Mutating a minibinder against a Pseudomonas PDZ domain-containing protein

The starting design was an 83-residue minibinder that laid two helices against a PDZ domain-containing protein from Pseudomonas. All structures and effects on binding described here came from computation, not from experiment.

Target sequence, possibly one domain of the protein: MKGRFRLGAFVRNLNDLERQLLQINQGVVVRTIVDDSPAHKADVLLGDMLVAIDGEKISNEEGFTKMIAARRGQAVRLALIRNGTPLSKIIQVGK

Starting binder: MSRRERTLILLIIQQAENLVEYAGLPRWVRRNLPEELQERAISFIRRSIRRTRRVLEELIRRLEEEIRRREEGGGEDEEEEED

On the binder's first helix, Leu10, Ile13 and Gln14 covered target Leu17 and Leu21, Glu21 paired with target Arg12, Tyr22 met target Leu46, and Trp28 rested on target Phe10, Arg31 and Thr32. On the second, Arg40, Ser43 and Arg47 surrounded target Asp35, while Phe44 lay among target residues including Ile33, Leu45 and Leu46.

Status of isoleucine 13 to leucine with valine 55 to threonine: predicted affinity improved over the start. Leu13 only grazed target Leu17, where isoleucine had packed, and Thr55 came just within reach of target Asn83. The gain may have been indirect, since binder Leu11 now met target Asn83 and binder Glu17 engaged target Asn15 and Leu17. This variant became the current lead.

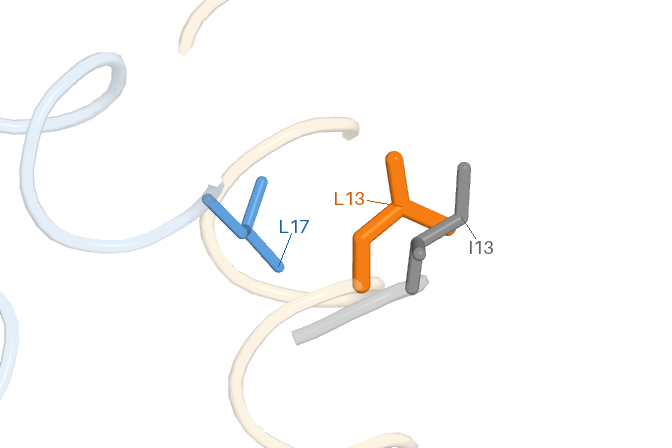
Isoleucine 13 to leucine beside target Leu17, with the old side chain gray, the new one orange and target residues blue. Throughout, dashed lines are the polar contacts of just the one model drawn; some don't hold up in repeat predictions, and the text doesn't count them.

Summary for tryptophan 28 to valine with arginine 47 to serine: a large predicted setback. The binder could not be placed reliably. Trp28 had covered target Phe10 and Arg31, and Arg47 had formed a salt bridge with target Asp35, so the shorter replacements plausibly removed an anchor from each helix.

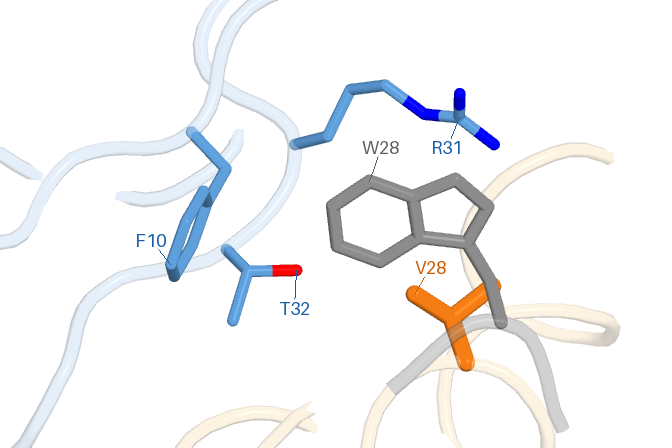
Tryptophan 28 to valine, with target Phe10, Arg31 and Thr32.

Glutamate 21 to asparagine, tyrosine 22 to phenylalanine and glutamate 78 to glycine in the binder: expected to bind far more poorly than the current lead. Asn21 lost the salt bridge to target Arg12. Phe22 still touched target Leu46 but lacked the hydroxyl that, in the lead, hydrogen-bonded to the backbone of target Leu46 and Gly47. Packing on target Leu17 and Leu21 also loosened, while loop position 78 had no stable contact either way.

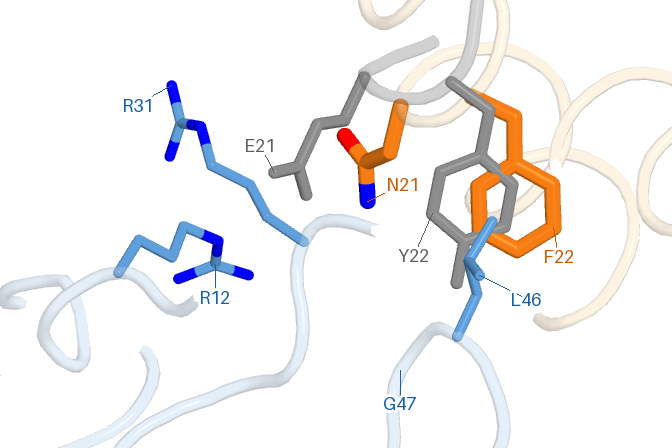
Tyrosine 22 to phenylalanine and glutamate 21 to asparagine, with target Arg12, Arg31, Leu46 and Gly47.

Status of leucine 10 to glutamine with leucine 25 to arginine: predicted affinity fell sharply versus the current lead. Gln10 gave up the packing on target Leu21. Where Leu25 had only brushed the surface, Arg25 bonded to the backbone of target Arg31 but brought two positive charges together. Repulsion may have outweighed that bond, and binder Glu21 also stopped packing against target Arg12.

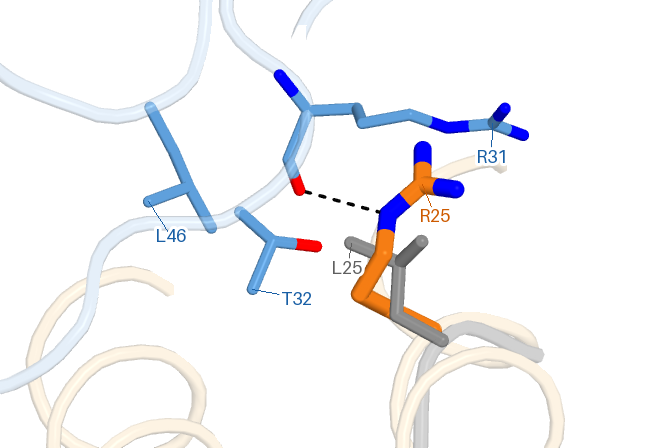
Leucine 25 to arginine, with target Arg31, Thr32 and Leu46.

Summary for arginine 40 to phenylalanine with alanine 41 to tryptophan: a severe computed setback. No dependable binding mode emerged. Arg40 had lain along target Val34 and bonded to the backbone of target Asp35. Ala41 had skimmed the target strand at Thr32 and Ile33, where there was probably little room for tryptophan.

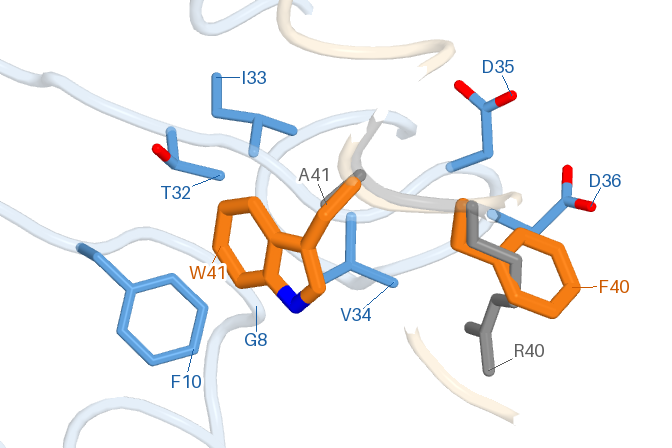
Arginine 40 to phenylalanine and alanine 41 to tryptophan, laid onto the earlier pose, near target Phe10 and Thr32 through Asp36.

Leucine 13 to isoleucine, tyrosine 22 to leucine and leucine 59 to phenylalanine: predicted to give a much poorer binder than the current lead. Its placement was uncertain. Position 13, beside target Leu17, returned to its starting residue, and Leu59 had made no lasting contact. Suspicion therefore fell on Leu22, whose side chain could not hydrogen-bond to the target backbone.

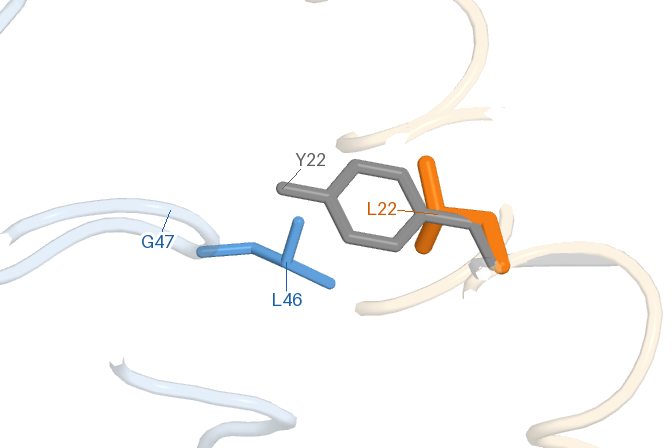
Tyrosine 22 to leucine, with target Leu46 and Gly47.

Status of glutamate 21 to glutamine, tyrosine 22 to phenylalanine and glutamate 58 to arginine: modelled affinity greatly diminished. Gln21 stayed against target Arg12 without the salt bridge, and Phe22 stayed against target Leu46 and Gly47 without the hydrogen bonds. Position 58 made no stable contact. Similar shapes apparently could not stand in for the polar interactions.

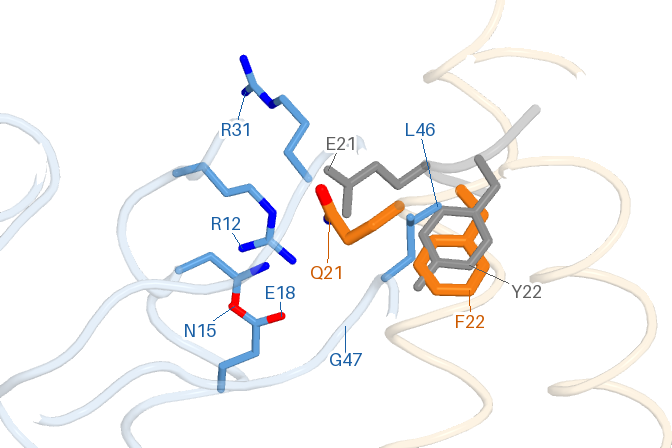
Tyrosine 22 to phenylalanine and glutamate 21 to glutamine, near target Arg12, Arg31, Leu46 and Gly47.

Summary for threonine 7 to arginine with glutamine 14 to phenylalanine: a predicted improvement. Arg7 bonded to the backbone of target Gly84, where threonine had made no regular contact. Gln14 had leaned on target Leu21, whereas Phe14 spread across target Glu18, Leu21 and Met49, a largely nonpolar patch that plausibly suited a ring. Binder Leu10 and Glu17 each gave up a contact, but both mutations were carried forward.

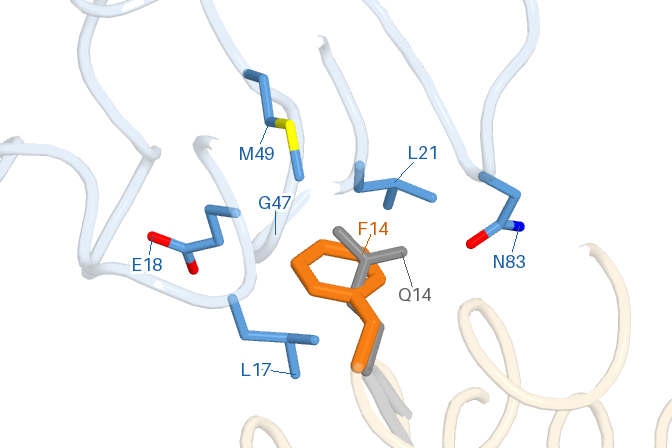
Glutamine 14 to phenylalanine, near target Glu18, Leu21 and Met49.

Leucine 11 to glutamate with leucine 37 to methionine in the binder: expected to bind much more weakly than the current lead. The complex could not be modelled with confidence. Leu11 had sat against target Leu21 and Asn83, and Leu37 against target Met1, Phe5 and Val34. Burying a charge seemed more disruptive than exchanging one hydrophobic residue for another, though neither mutation was tested alone.

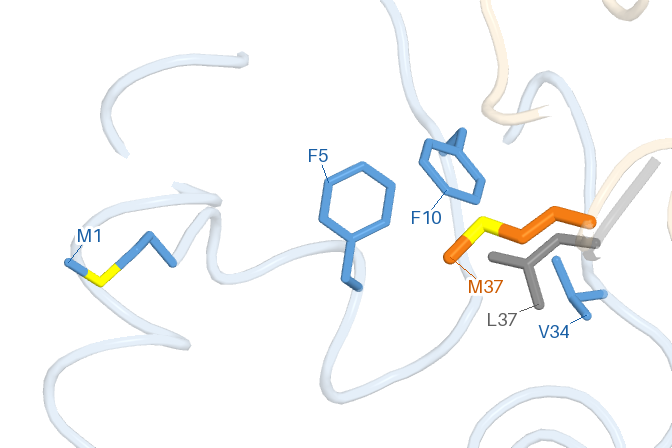
Leucine 37 to methionine, with target Met1, Phe5, Phe10 and Val34.

Status of arginine 7 to valine, leucine 13 to isoleucine and glutamate 17 to arginine: predicted affinity diminished versus the current lead. Val7 lost the bond to target Gly84 and Ile13 lost a faint contact with target Leu17, which Arg17 still touched as glutamate had. Binder Leu11 and Phe14 also shed contacts, suggesting that this end of the first helix sat less snugly.

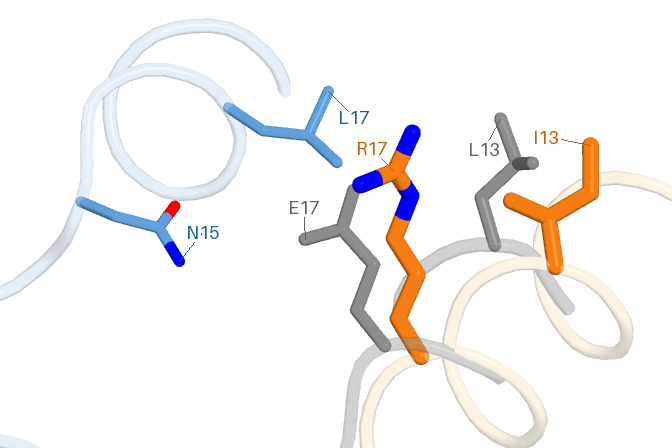
Glutamate 17 to arginine and leucine 13 to isoleucine, with target Asn15 and Leu17.

Summary for leucine 11 to serine, asparagine 18 to glutamine and alanine 41 to glutamine: a major predicted setback. There was no trustworthy pose to inspect. Serine offered little to replace leucine's packing on target Leu21. Asn18 had lightly touched target Arg12, Glu18 and Gly47, and Ala41 target Thr32 through Val34, so longer side chains may have crowded either site.

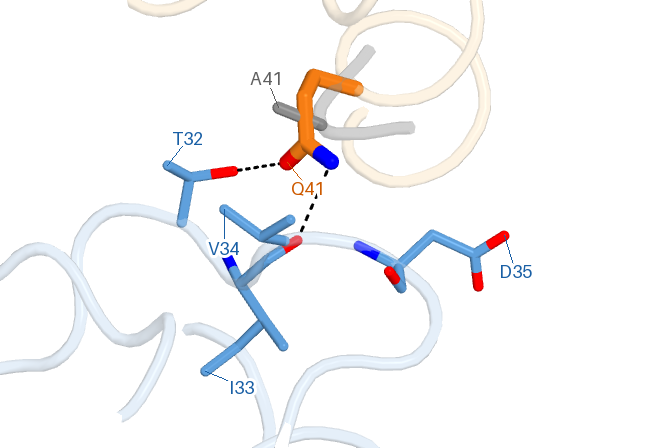
Alanine 41 to glutamine, with target Thr32 through Asp35.

Glutamine 15 to asparagine, glutamate 17 to glutamine and isoleucine 45 to valine: predicted to give a better binder than the current lead. Gln17 traded packing on target Leu17 for hydrogen bonds to target Asn15 and Glu18, and a neutral amide plausibly suited that acidic neighbour better than glutamate had. Binder Asn15 kept the bond to target Asn83, and Val45 remained at the edge of target Leu46. All three mutations entered the lead.

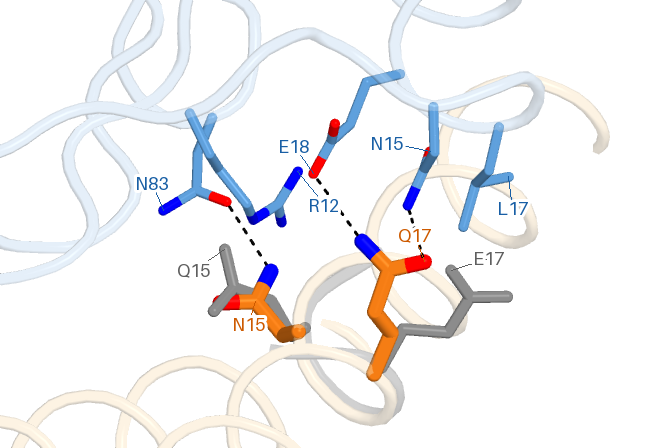
Glutamate 17 to glutamine and glutamine 15 to asparagine, near target Asn15, Leu17, Glu18 and Asn83.

Status of leucine 11 to histidine with arginine 47 to tyrosine: computed affinity dropped steeply. The binder found no convincing position. Histidine put a polar ring where leucine had met target Leu21 and Asn83, and tyrosine had no positive charge for target Asp35. Either could have been responsible.

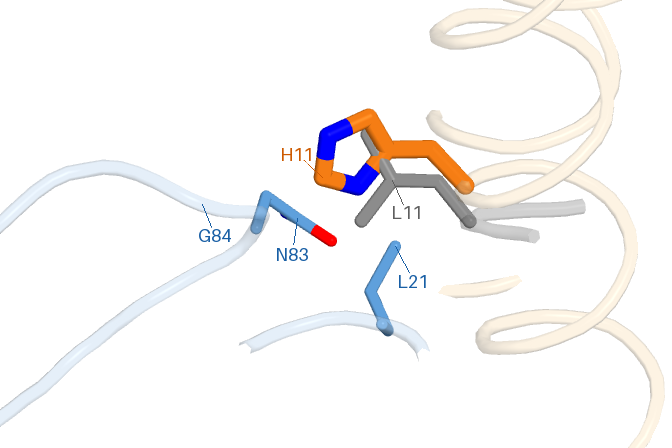
Leucine 11 to histidine, with target Leu21, Asn83 and Gly84.

Summary for phenylalanine 14 to tryptophan, asparagine 15 to glutamine and tyrosine 22 to phenylalanine: a large modelled setback. Trp14 kept target Met49 but left target Glu18, Leu21 and Gly47 for Leu22 and Asn83, perhaps being too bulky for the original site. Gln15 preserved the bond to target Asn83, while Phe22 again lost the backbone hydrogen bonds.

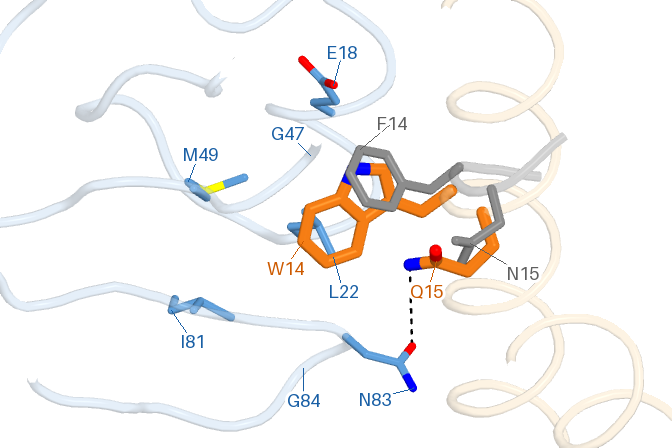
Phenylalanine 14 to tryptophan and asparagine 15 to glutamine, near target Glu18, Leu22, Met49 and Asn83.

Asparagine 15 to glutamine with tyrosine 22 to leucine in the binder: expected to bind far less well than the current lead. Its orientation on the target was unresolved. Gln15 had bonded to target Asn83 in an earlier lead, so the likelier cause was the removal of tyrosine's ring and hydroxyl from target Leu46 and Gly47.

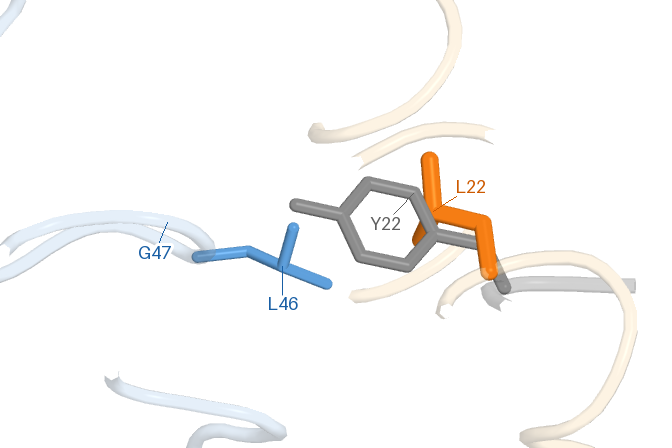
Tyrosine 22 to leucine, beside target Leu46 and Gly47.

Status of leucine 11 to glutamine, leucine 13 to asparagine and arginine 47 to glutamate: predicted affinity greatly diminished. No reliable complex resulted. Amides replaced the leucines that had covered target Leu21 and Leu17, and an acid replaced the partner of target Asp35, presumably turning attraction into repulsion.

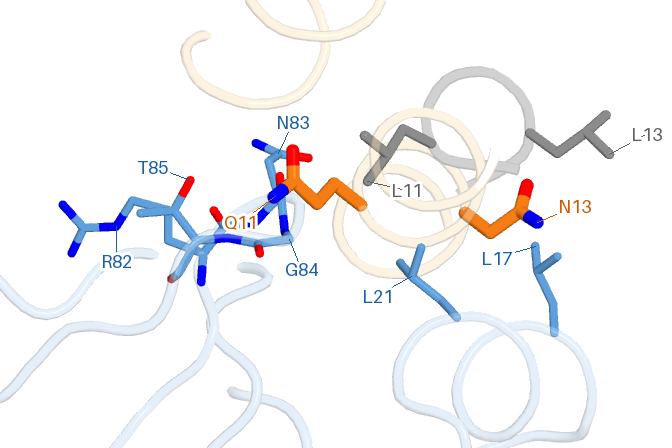
Leucine 11 to glutamine and leucine 13 to asparagine, laid onto the earlier pose, near target Leu17, Leu21 and Asn83.

Summary for leucine 11 to phenylalanine with valine 45 to tryptophan: a predicted setback. Phe11 kept target Asn83 and reached target Leu22 and Gly84, but left target Leu21. Trp45 lost valine's light contact with target Leu46. Binder Phe44 gained packing on target Asp35, yet the larger side chains appeared to fit less well overall.

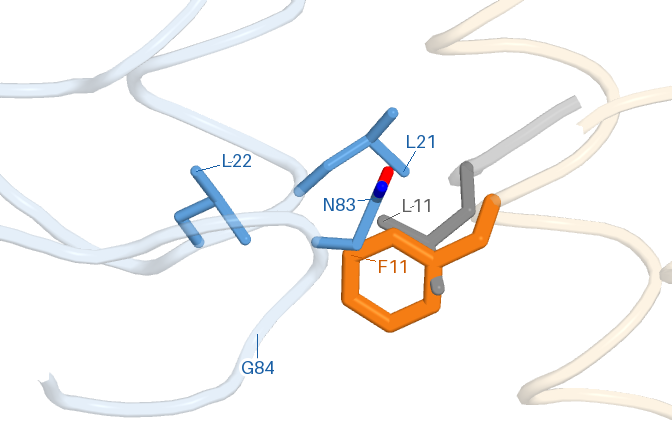
Leucine 11 to phenylalanine, with target Leu21, Leu22, Asn83 and Gly84.

Leucine 11 to alanine with phenylalanine 14 to tyrosine: predicted to give a much poorer binder than the current lead. The pose was too uncertain to show why. Alanine was probably too short to reach target Leu21, and tyrosine's hydroxyl may have been hard to accommodate where Phe14 had met target Gly47 and Met49.

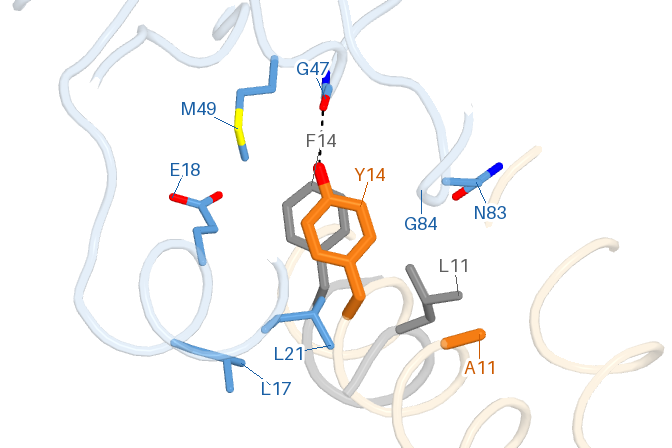
Phenylalanine 14 to tyrosine and leucine 11 to alanine, near target Leu21, Gly47, Met49 and Asn83.

The best design overall carried Arg7, Leu13, Phe14, Asn15, Gln17, Val45 and Thr55. It was predicted to bind far better than the start, with a confidently modelled interface.

Final binder: MSRRERRLILLILFNAQNLVEYAGLPRWVRRNLPEELQERAISFVRRSIRRTRRTLEELIRRLEEEIRRREEGGGEDEEEEED

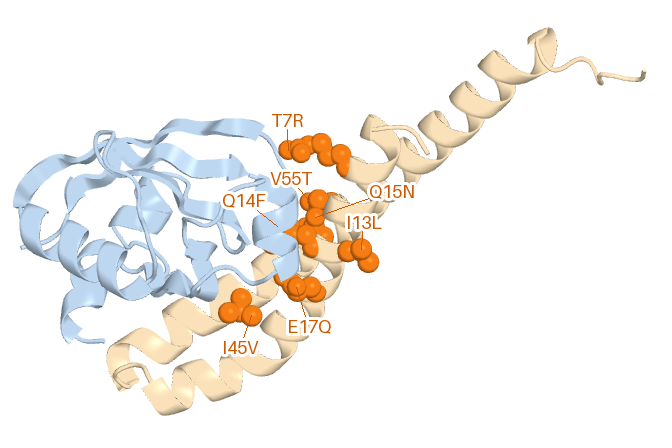
The whole final complex, with the target pale blue, the binder pale orange and side chains that differ from the start as orange spheres.

Because mutations always came in groups, the preferences of single positions remained inferences. On the binder's first helix, the predictions favored leucine at 11 and phenylalanine at 14 over the patch around target Leu21, with neutral amides at 15 for target Asn83 and at 17 for target Asn15 and Glu18. Further along, they favored glutamate at 21 for target Arg12 and Arg31, tyrosine at 22 for the backbone of target Leu46 and Gly47, and tryptophan at 28 against target Phe10. On the second helix, they favored arginines at 40 and 47 around target Asp35 and a small residue at 41. Binder Leu37 and Phe44 supplied hydrophobic packing, though Phe44 was never varied.

The predictions disfavored variants with a small or polar residue at binder position 11, no hydroxyl at 22, no complementary charge at 21 or 47, a positive charge facing target Arg31, or more bulk than the final design carried at 14, 41 or 45.